# Designing a minibinder against a glutaredoxin

The target is a glutaredoxin from Mycobacteriaceae.

Target sequence: MITAMLYMQPGCIESVSAAAVLAEHRVPFLTQDVRTSEDAAVEVVDWYRTDRPDDVPATPVVVLLGGEVCFGAMQLHAHLSGLGEMTEAVAA

Starting binder: MRRRARRSRIDIDELIELVEKWIERIEERAAASSDEASSELTMRQAGILDFLQFALEALRRRKRAQ

Here is the predicted structure of the unmutated complex.
């Protein structure tokens, strides 16, 4: 079951890192190439307008099933690491 | 699904203006440091410019379709 959408560009090192972070946390995901999908490109711009209007848009952007949007691999990693710790504590 | 697409929150004219402003910002930075800066940073900026120009064209097409 797919639970994440990774907006990325081929050749983008940080996009590769985000994919690795998702795989490391066993999050099934689909990818969208912002240079070939008009819908993906527009969505990334819109996410930046909404959440980070002072920053120039960039890839990667990861949208999780719960509605969380992570801008960049570092933010994604921090989010998944914190979420996994919280989920583990609740399950215990 | 027009209602789920957040029609009331998306203003195509707003997005176009923002993307145009972002493109101008990148082009100004490239011109100011065209001699050397970091070639890594320059390639990254070129990738962003590429995707933003693609997004701008997509938005302009959507605006004309309305």
């Amino acid at each position: 079951m797919i639970t994440a959408m990774l907006y990325m560009q081929p050749g983008c090192i940080e996009s590769v890192s985000a994919a690795a972070v998702l795989a490391e946390h066993r999050v099934p995901f689909l990818t969208q190439d912002v240079r070939t999908s008009e819908d993906a490109a527009v969505e990334v711009v819109d996410w930046y307008r909404t959440d980070r209007p002072d920053d120039v848009p960039a890839t990667p952007v990861v949208v999780l099933l719960g509605g969380e949007v992570c801008f960049g691999a570092m933010q994604l990693h921090a989010h998944l690491s914190g979420l996994g710790e919280m989920t583990e504590a609740v399950a215990a | 699904m027009r209602r789920r697409a957040r029609r009331s929150r998306i203003d195509i004219d707003e997005l176009i203006e923002l993307v145009e402003k972002w493109i101008e910002r990148i082009e100004e930075r490239a011109a100011a440091s065209s001699d050397e800066a970091s070639s890594e940073l320059t390639m990254r900026q070129a990738g962003i410019l590429d995707f933003l120009q693609f997004a701008l064209e997509a938005l302009r097409r959507r605006k004309r379709a309305q």

Every structure and binding effect here is computed rather than measured, and any could be mistaken.

## Helix 1 and the N-terminal loop

Would the binder bind better or worse after L15N?

Prediction: neither; it should be similar. On the binder's first helix, L15 rests against target R49. Asparagine keeps that contact, touches target V45 and hydrogen-bonds to target D46 and R49. Meanwhile, binder W22, I26 and I48 lose contacts with target V45, V56 and A58, respectively, which may cancel the polar gain. The starting design remains the reference, the design to beat.

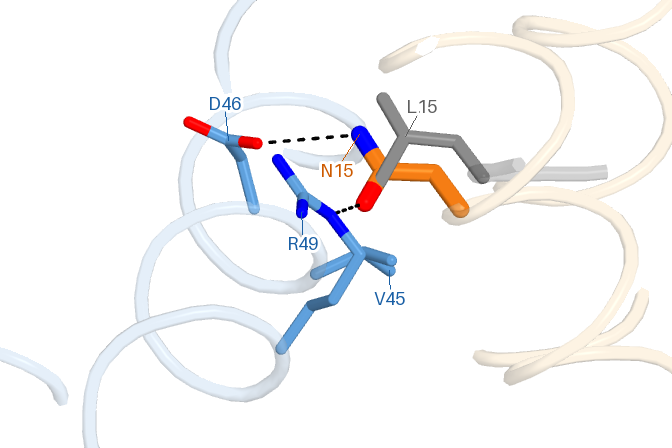
L15N beside target V45, D46 and R49, with the old side chain gray, the new one orange and target residues blue. Only one of the repeated predictions is pictured each time, with dashes for its possible hydrogen bonds; only those that persist from model to model count as bonds in the text.

Is the R7L mutant expected to improve on the reference?

Prediction: yes, it is an improvement. R7, in the binder's N-terminal loop, has no lasting contact with the target. Leucine only brushes target V42, D46 and R49, but binder D11 now lies against R49 and forms a salt bridge with it. Removing a positive charge near that arginine may help the region settle. R7L becomes the reference.

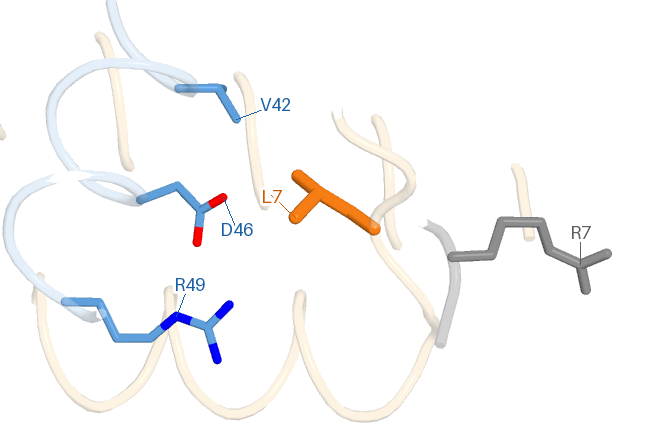
R7L near target V42, D46 and R49, with the old binder laid onto the new pose.

If L15N is made with L7 in place, does the binder lose grip on the target?

Prediction: no, its grip stays about the same. Here L15 already lies against target V45, D46 and R49. Asparagine again hydrogen-bonds to D46 and R49, while packing is lost between binder D11 and target R49, and between binder I26 and target V56. It looks like another even trade, and L15 stays.

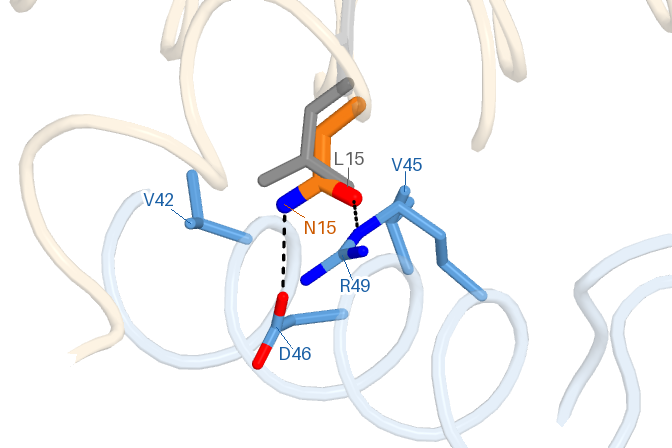
L15N among target V42, V45, D46 and R49.

## The two helices and their surroundings

Does V19R/I48E render the binder less effective at binding the target?

Prediction: yes, far less effective. In the reference, V19 on helix 1 sits against target V45, and I48 on helix 2 grazes target V56, P57 and A58. The mutant cannot be placed on the target with confidence, so its contacts are unknown. Charges are probably costly beside these nonpolar residues, but either substitution could be responsible. Neither is kept.

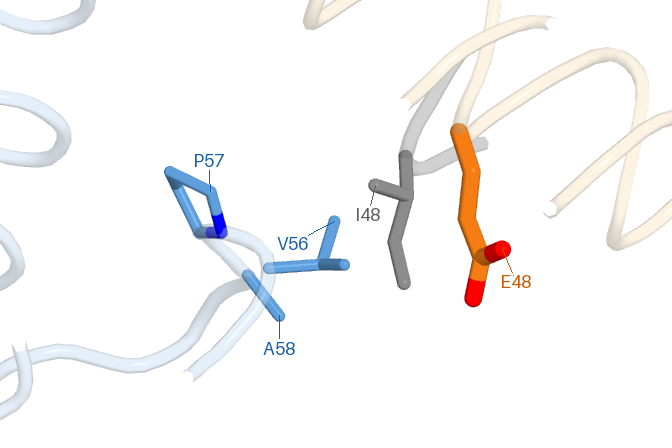
I48E with target V56, P57 and A58.

True or false: the R3N/F51S mutant binds less tightly than the reference.

Prediction: true, much less tightly. F51 on helix 2 nestles among target V34, A41, V44, V45 and P57, whereas the small, polar serine scarcely reaches target Q9 and V34. In the binder's loop, N3 also gives up the contacts R3 makes with target E43 and W47. Emptying the hydrophobic patch seems the likelier cause, though the two effects cannot be separated. The reference stands.

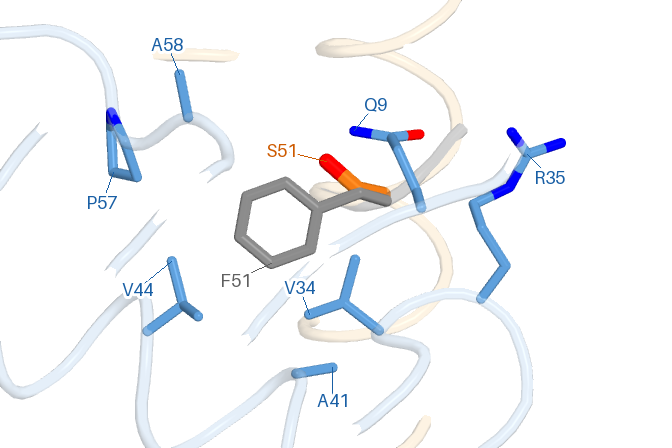
F51S with target Q9, V34, R35, A41, V44, P57 and A58.

Is binding preserved, improved or reduced following E28A?

Prediction: preserved. Neither glutamate nor alanine at this helix 1 position stays in touch with the target, so the charge appears to matter little. A new contact between binder R4 and target W47 brings no clear benefit, and E28 stays.

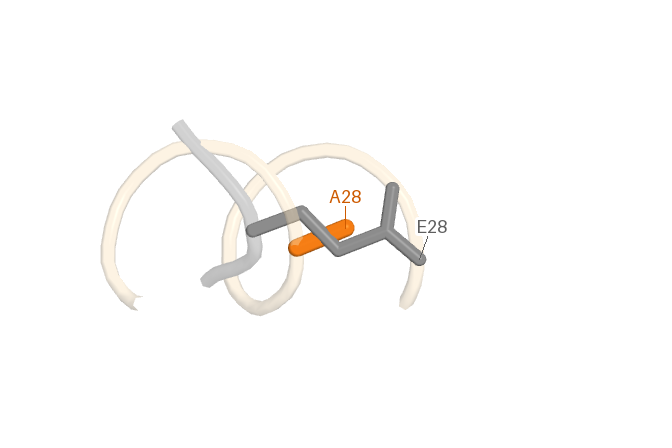
E28A, with no target residue close enough to be drawn.

Would binding be better or worse after L18M/A55R?

Prediction: far worse, apparently. L18 on helix 1 leans on target R49, and A55 on helix 2 meets target A41. The mutant has no reliable modelled position on the target. A long, charged arginine may not fit where two alanines meet, but the methionine cannot be cleared of blame. Both substitutions are dropped.

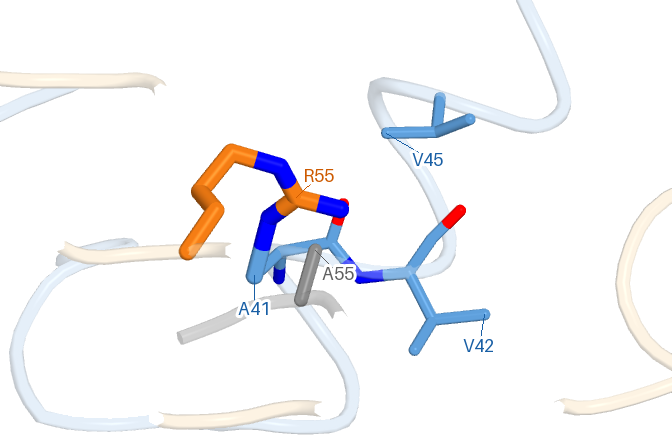
A55R beside target A41, V42 and V45.

## Around target R49, R35 and E38

Is D11E/R61Q predicted to be an improvement on the reference?

Prediction: no, the two are roughly equal. D11 on helix 1 forms a salt bridge with target R49, and R61 on helix 2 forms one with target E38. Their replacements only skim those partners, and the bridge from binder D50 to target R35 also goes, while binder W22 gains target Y48. Such bridges may be worth little because water competes for the charges. The reference is unchanged.

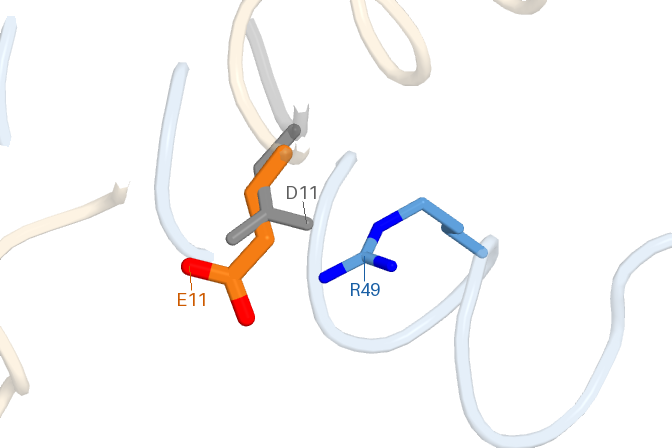
D11E next to target R49.

Would the D50S mutant lose grip on the target?

Prediction: no, its grip holds about level. On helix 2, D50 pairs with target R35, which the neutral serine hardly touches. Binder I26 also slips off target V56. This salt bridge again looks dispensable, but with nothing gained, D50 stays.

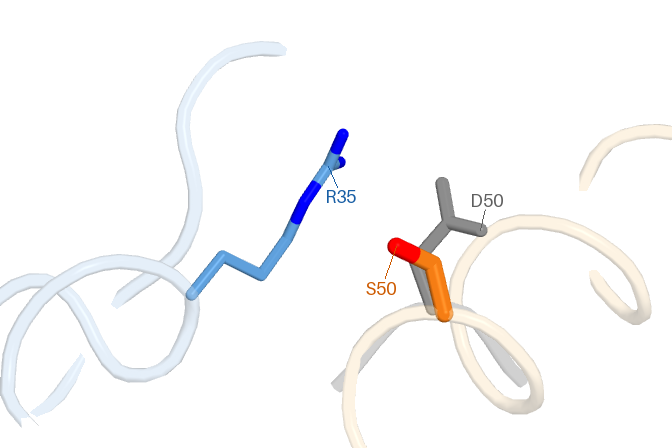
D50S next to target R35.

Does E14Q/F54L make the binder less effective?

Prediction: no, it is about equally effective. On helix 1, glutamine turns the salt bridge between E14 and target R49 into a hydrogen bond. On helix 2, F54 covers target V34 through E38, plus A41, and leucine retains R35, T36, E38 and A41. Binder F51 shifts from target A41 and V45 toward A58, and binder R2 picks up target W47 and G67. Each replacement seems to do enough of the old job, but neither is adopted.

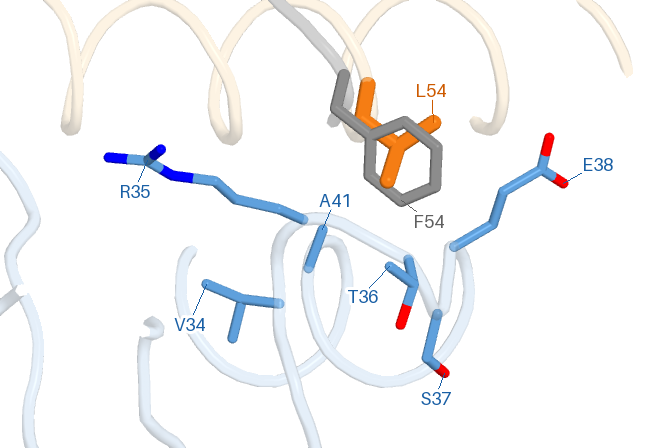
F54L against target V34, R35, T36, S37, E38 and A41.

True or false: the D11F mutant binds less tightly than the reference.

Prediction: true, and by a wide margin. Binder D11 both packs and pairs with target R49, while phenylalanine makes only glancing contact. The lost salt bridge is an insufficient explanation, since D11E/R61Q loses it without penalty. A bulky nonpolar ring may be unwelcome where an acid is comfortable, but the contacts do not account for so large a drop. D11 stays.

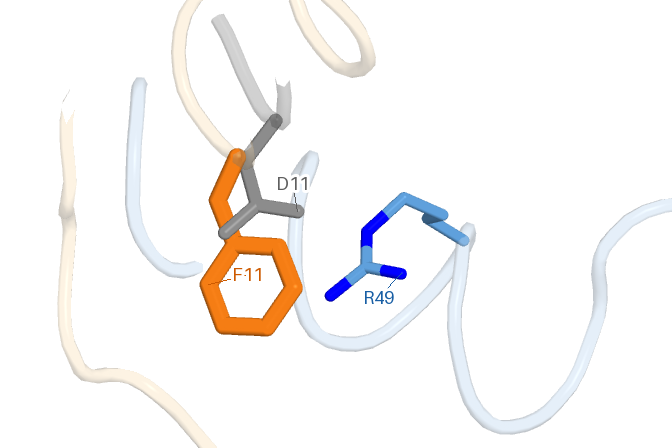
D11F next to target R49.

## Helix 1 against target V45 to P57

Is binding preserved, improved or reduced following L15N/L18F?

Prediction: improved. Binder N15 makes its familiar hydrogen bonds to target D46 and R49. Where L18 reaches only target R49, the broad ring of F18 also meets Y48, P53 and P57. Binder W22 gains target D54 and D55, although binder D11 and I26 lose some packing. Because L15N alone makes no clear difference on this same reference, the gain probably comes from F18, possibly with help from N15. The double mutant becomes the reference.

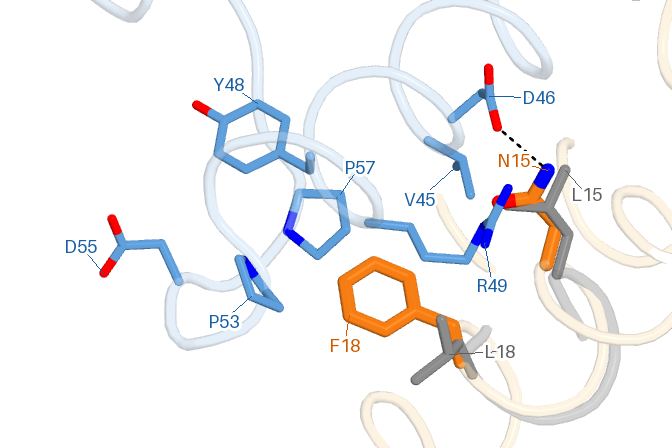
L15N/L18F with target V45, D46, Y48, R49, P53, D55 and P57.

Would the binder bind better or worse after F18V?

Prediction: much worse. Valine keeps target R49 but cannot reach Y48, P53 or P57. Binder W22 moves toward target Y48 and R49, leaving D54 and D55. This supports a role for the ring in filling that space. Valine is also shorter and less suited to a helix than leucine, which may add to the cost. F18 stays.

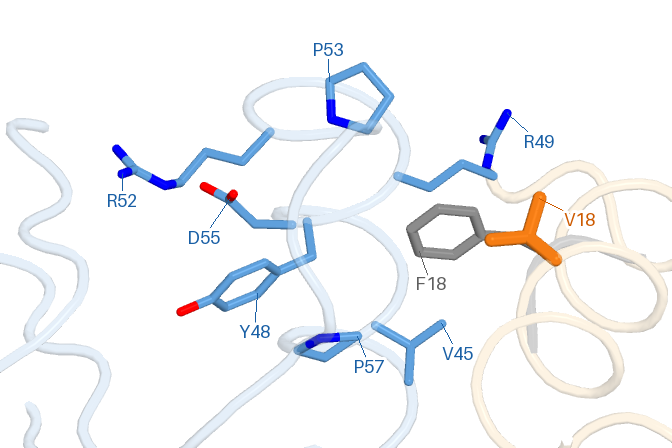
F18V with target V45, Y48, R49, R52, P53, D55 and P57.

Is the N15K/R62M mutant expected to improve on the reference?

Prediction: no, it comes out roughly equal. Lysine at binder position 15 replaces the hydrogen bonds with a salt bridge to target D46, but brings its positive charge close to target R49. On helix 2, M62 keeps the contact R62 has with target V42 and loses the bridge to target D39. Gains and losses plausibly balance, and the reference stands.

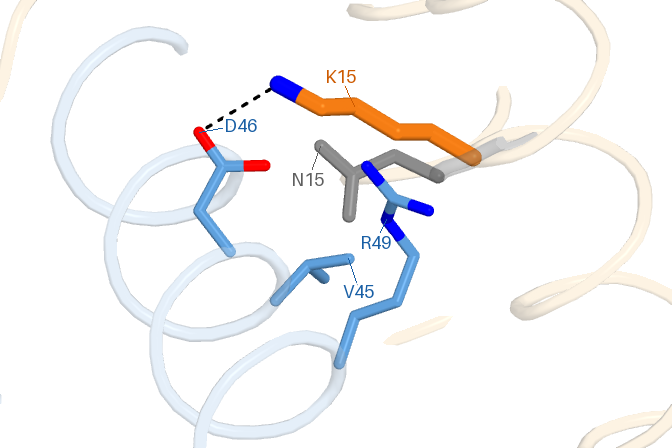
N15K beside target V45, D46 and R49.

## Around target V34, W47 and P57

If G47E/F51W is made, does the binder lose grip on the target?

Prediction: no, its grip tightens. Both positions lie on helix 2. G47 barely meets target Q9, whereas E47 hydrogen-bonds through its backbone to target R35. W51 keeps the phenylalanine's contacts with target V34, A41, V44 and P57, trades V45 for R35, and hydrogen-bonds to the backbone of V34. Tryptophan offers a ring NH as well as hydrophobic bulk, and replacing glycine may steady the helix. Neither substitution is tested alone, so the credit belongs to the pair, which enters the reference.

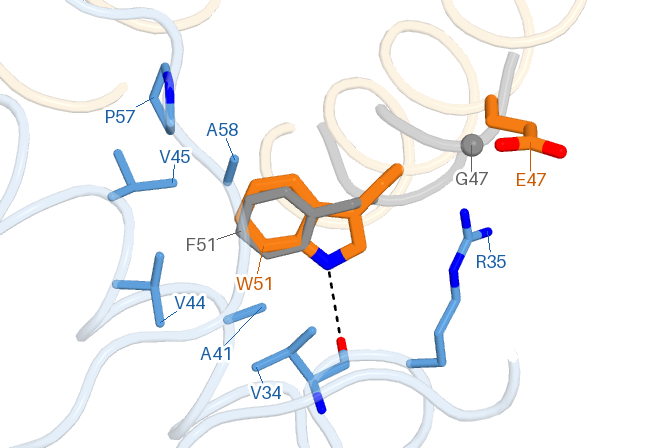
G47E/F51W with target V34, R35, A41, V44, V45, P57 and A58.

Does R6P render the binder less effective?

Prediction: no, it is about as effective. Neither arginine nor proline at this position in the binder's loop holds a steady contact with the target, and a loop can often accommodate proline's rigidity. Binder R4 gains a salt bridge to target D46 without evident benefit. R6 stays.

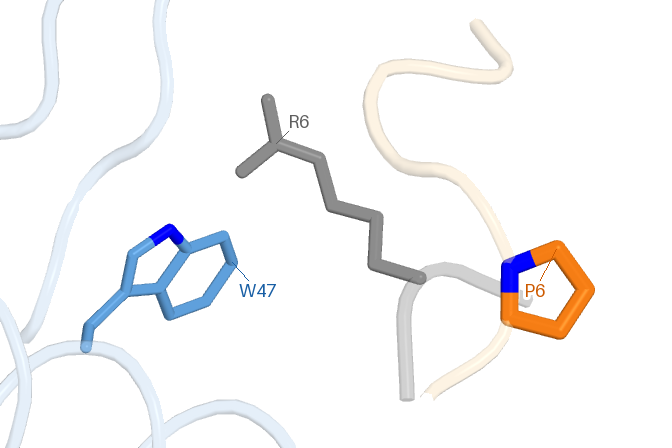
R6P near target W47.

True or false: the F18W mutant binds less tightly than the reference.

Prediction: true, it binds less tightly. Tryptophan keeps the contacts of binder F18 with target Y48, R49, P53 and P57, and adds V45. On the other helix, however, binder W51 loses its hydrogen bond to target V34 and its contact with R35. The larger ring may nudge the whole binder, so that a local gain costs more elsewhere. F18 stays.

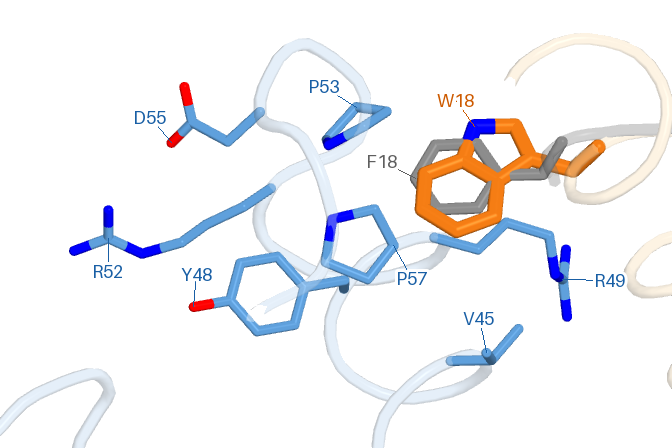
F18W with target V45, Y48, R49, R52, P53, D55 and P57.

## What the target wants from a binder

The best design carries R7L/L15N/L18F/G47E/F51W. It is predicted to bind far better than the starting design, with a confidently modelled interface.

Final binder: MRRRARLSRIDIDENIEFVEKWIERIEERAAASSDEASSELTMRQAEILDWLQFALEALRRRKRAQ

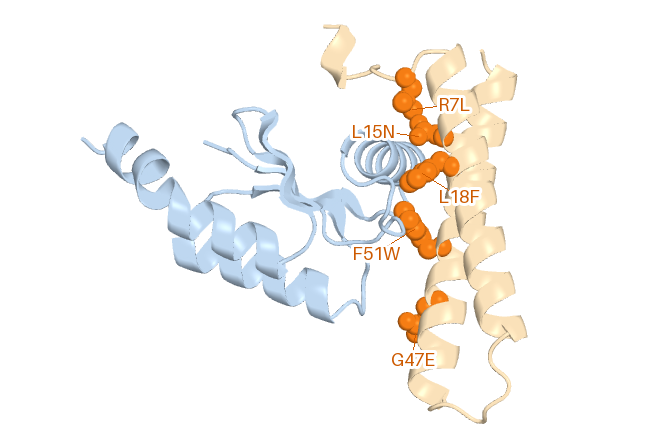
The whole final complex, with the target pale blue, the binder pale orange and the side chains that differ from the start as orange spheres.

The predictions favor an aromatic anchor on each binder helix. Position 18 does best with phenylalanine, fitted against target Y48, R49, P53 and P57; valine appears too small and tryptophan too large. Position 51 suits a large ring against target V34, A41, V44 and P57, ideally tryptophan accompanied by E47. Binder V19, W22, L52, F54 and L59 supply the surrounding nonpolar contact.

Near target D46 and R49, the predictions favor leucine over arginine at binder position 7 and an acid over phenylalanine at 11, while 15 accepts leucine, asparagine or lysine. The salt bridges from binder positions 14, 50, 61 and 62 appear individually expendable, and positions 6 and 28 tolerate the changes tried.

The changes to avoid, going by the predictions, are a much smaller side chain at either anchor, a bulky ring at 11, and new charges on the nonpolar face at 19, 48 or 55. The evidence against those charges, and against shrinking position 51, comes only from double mutants.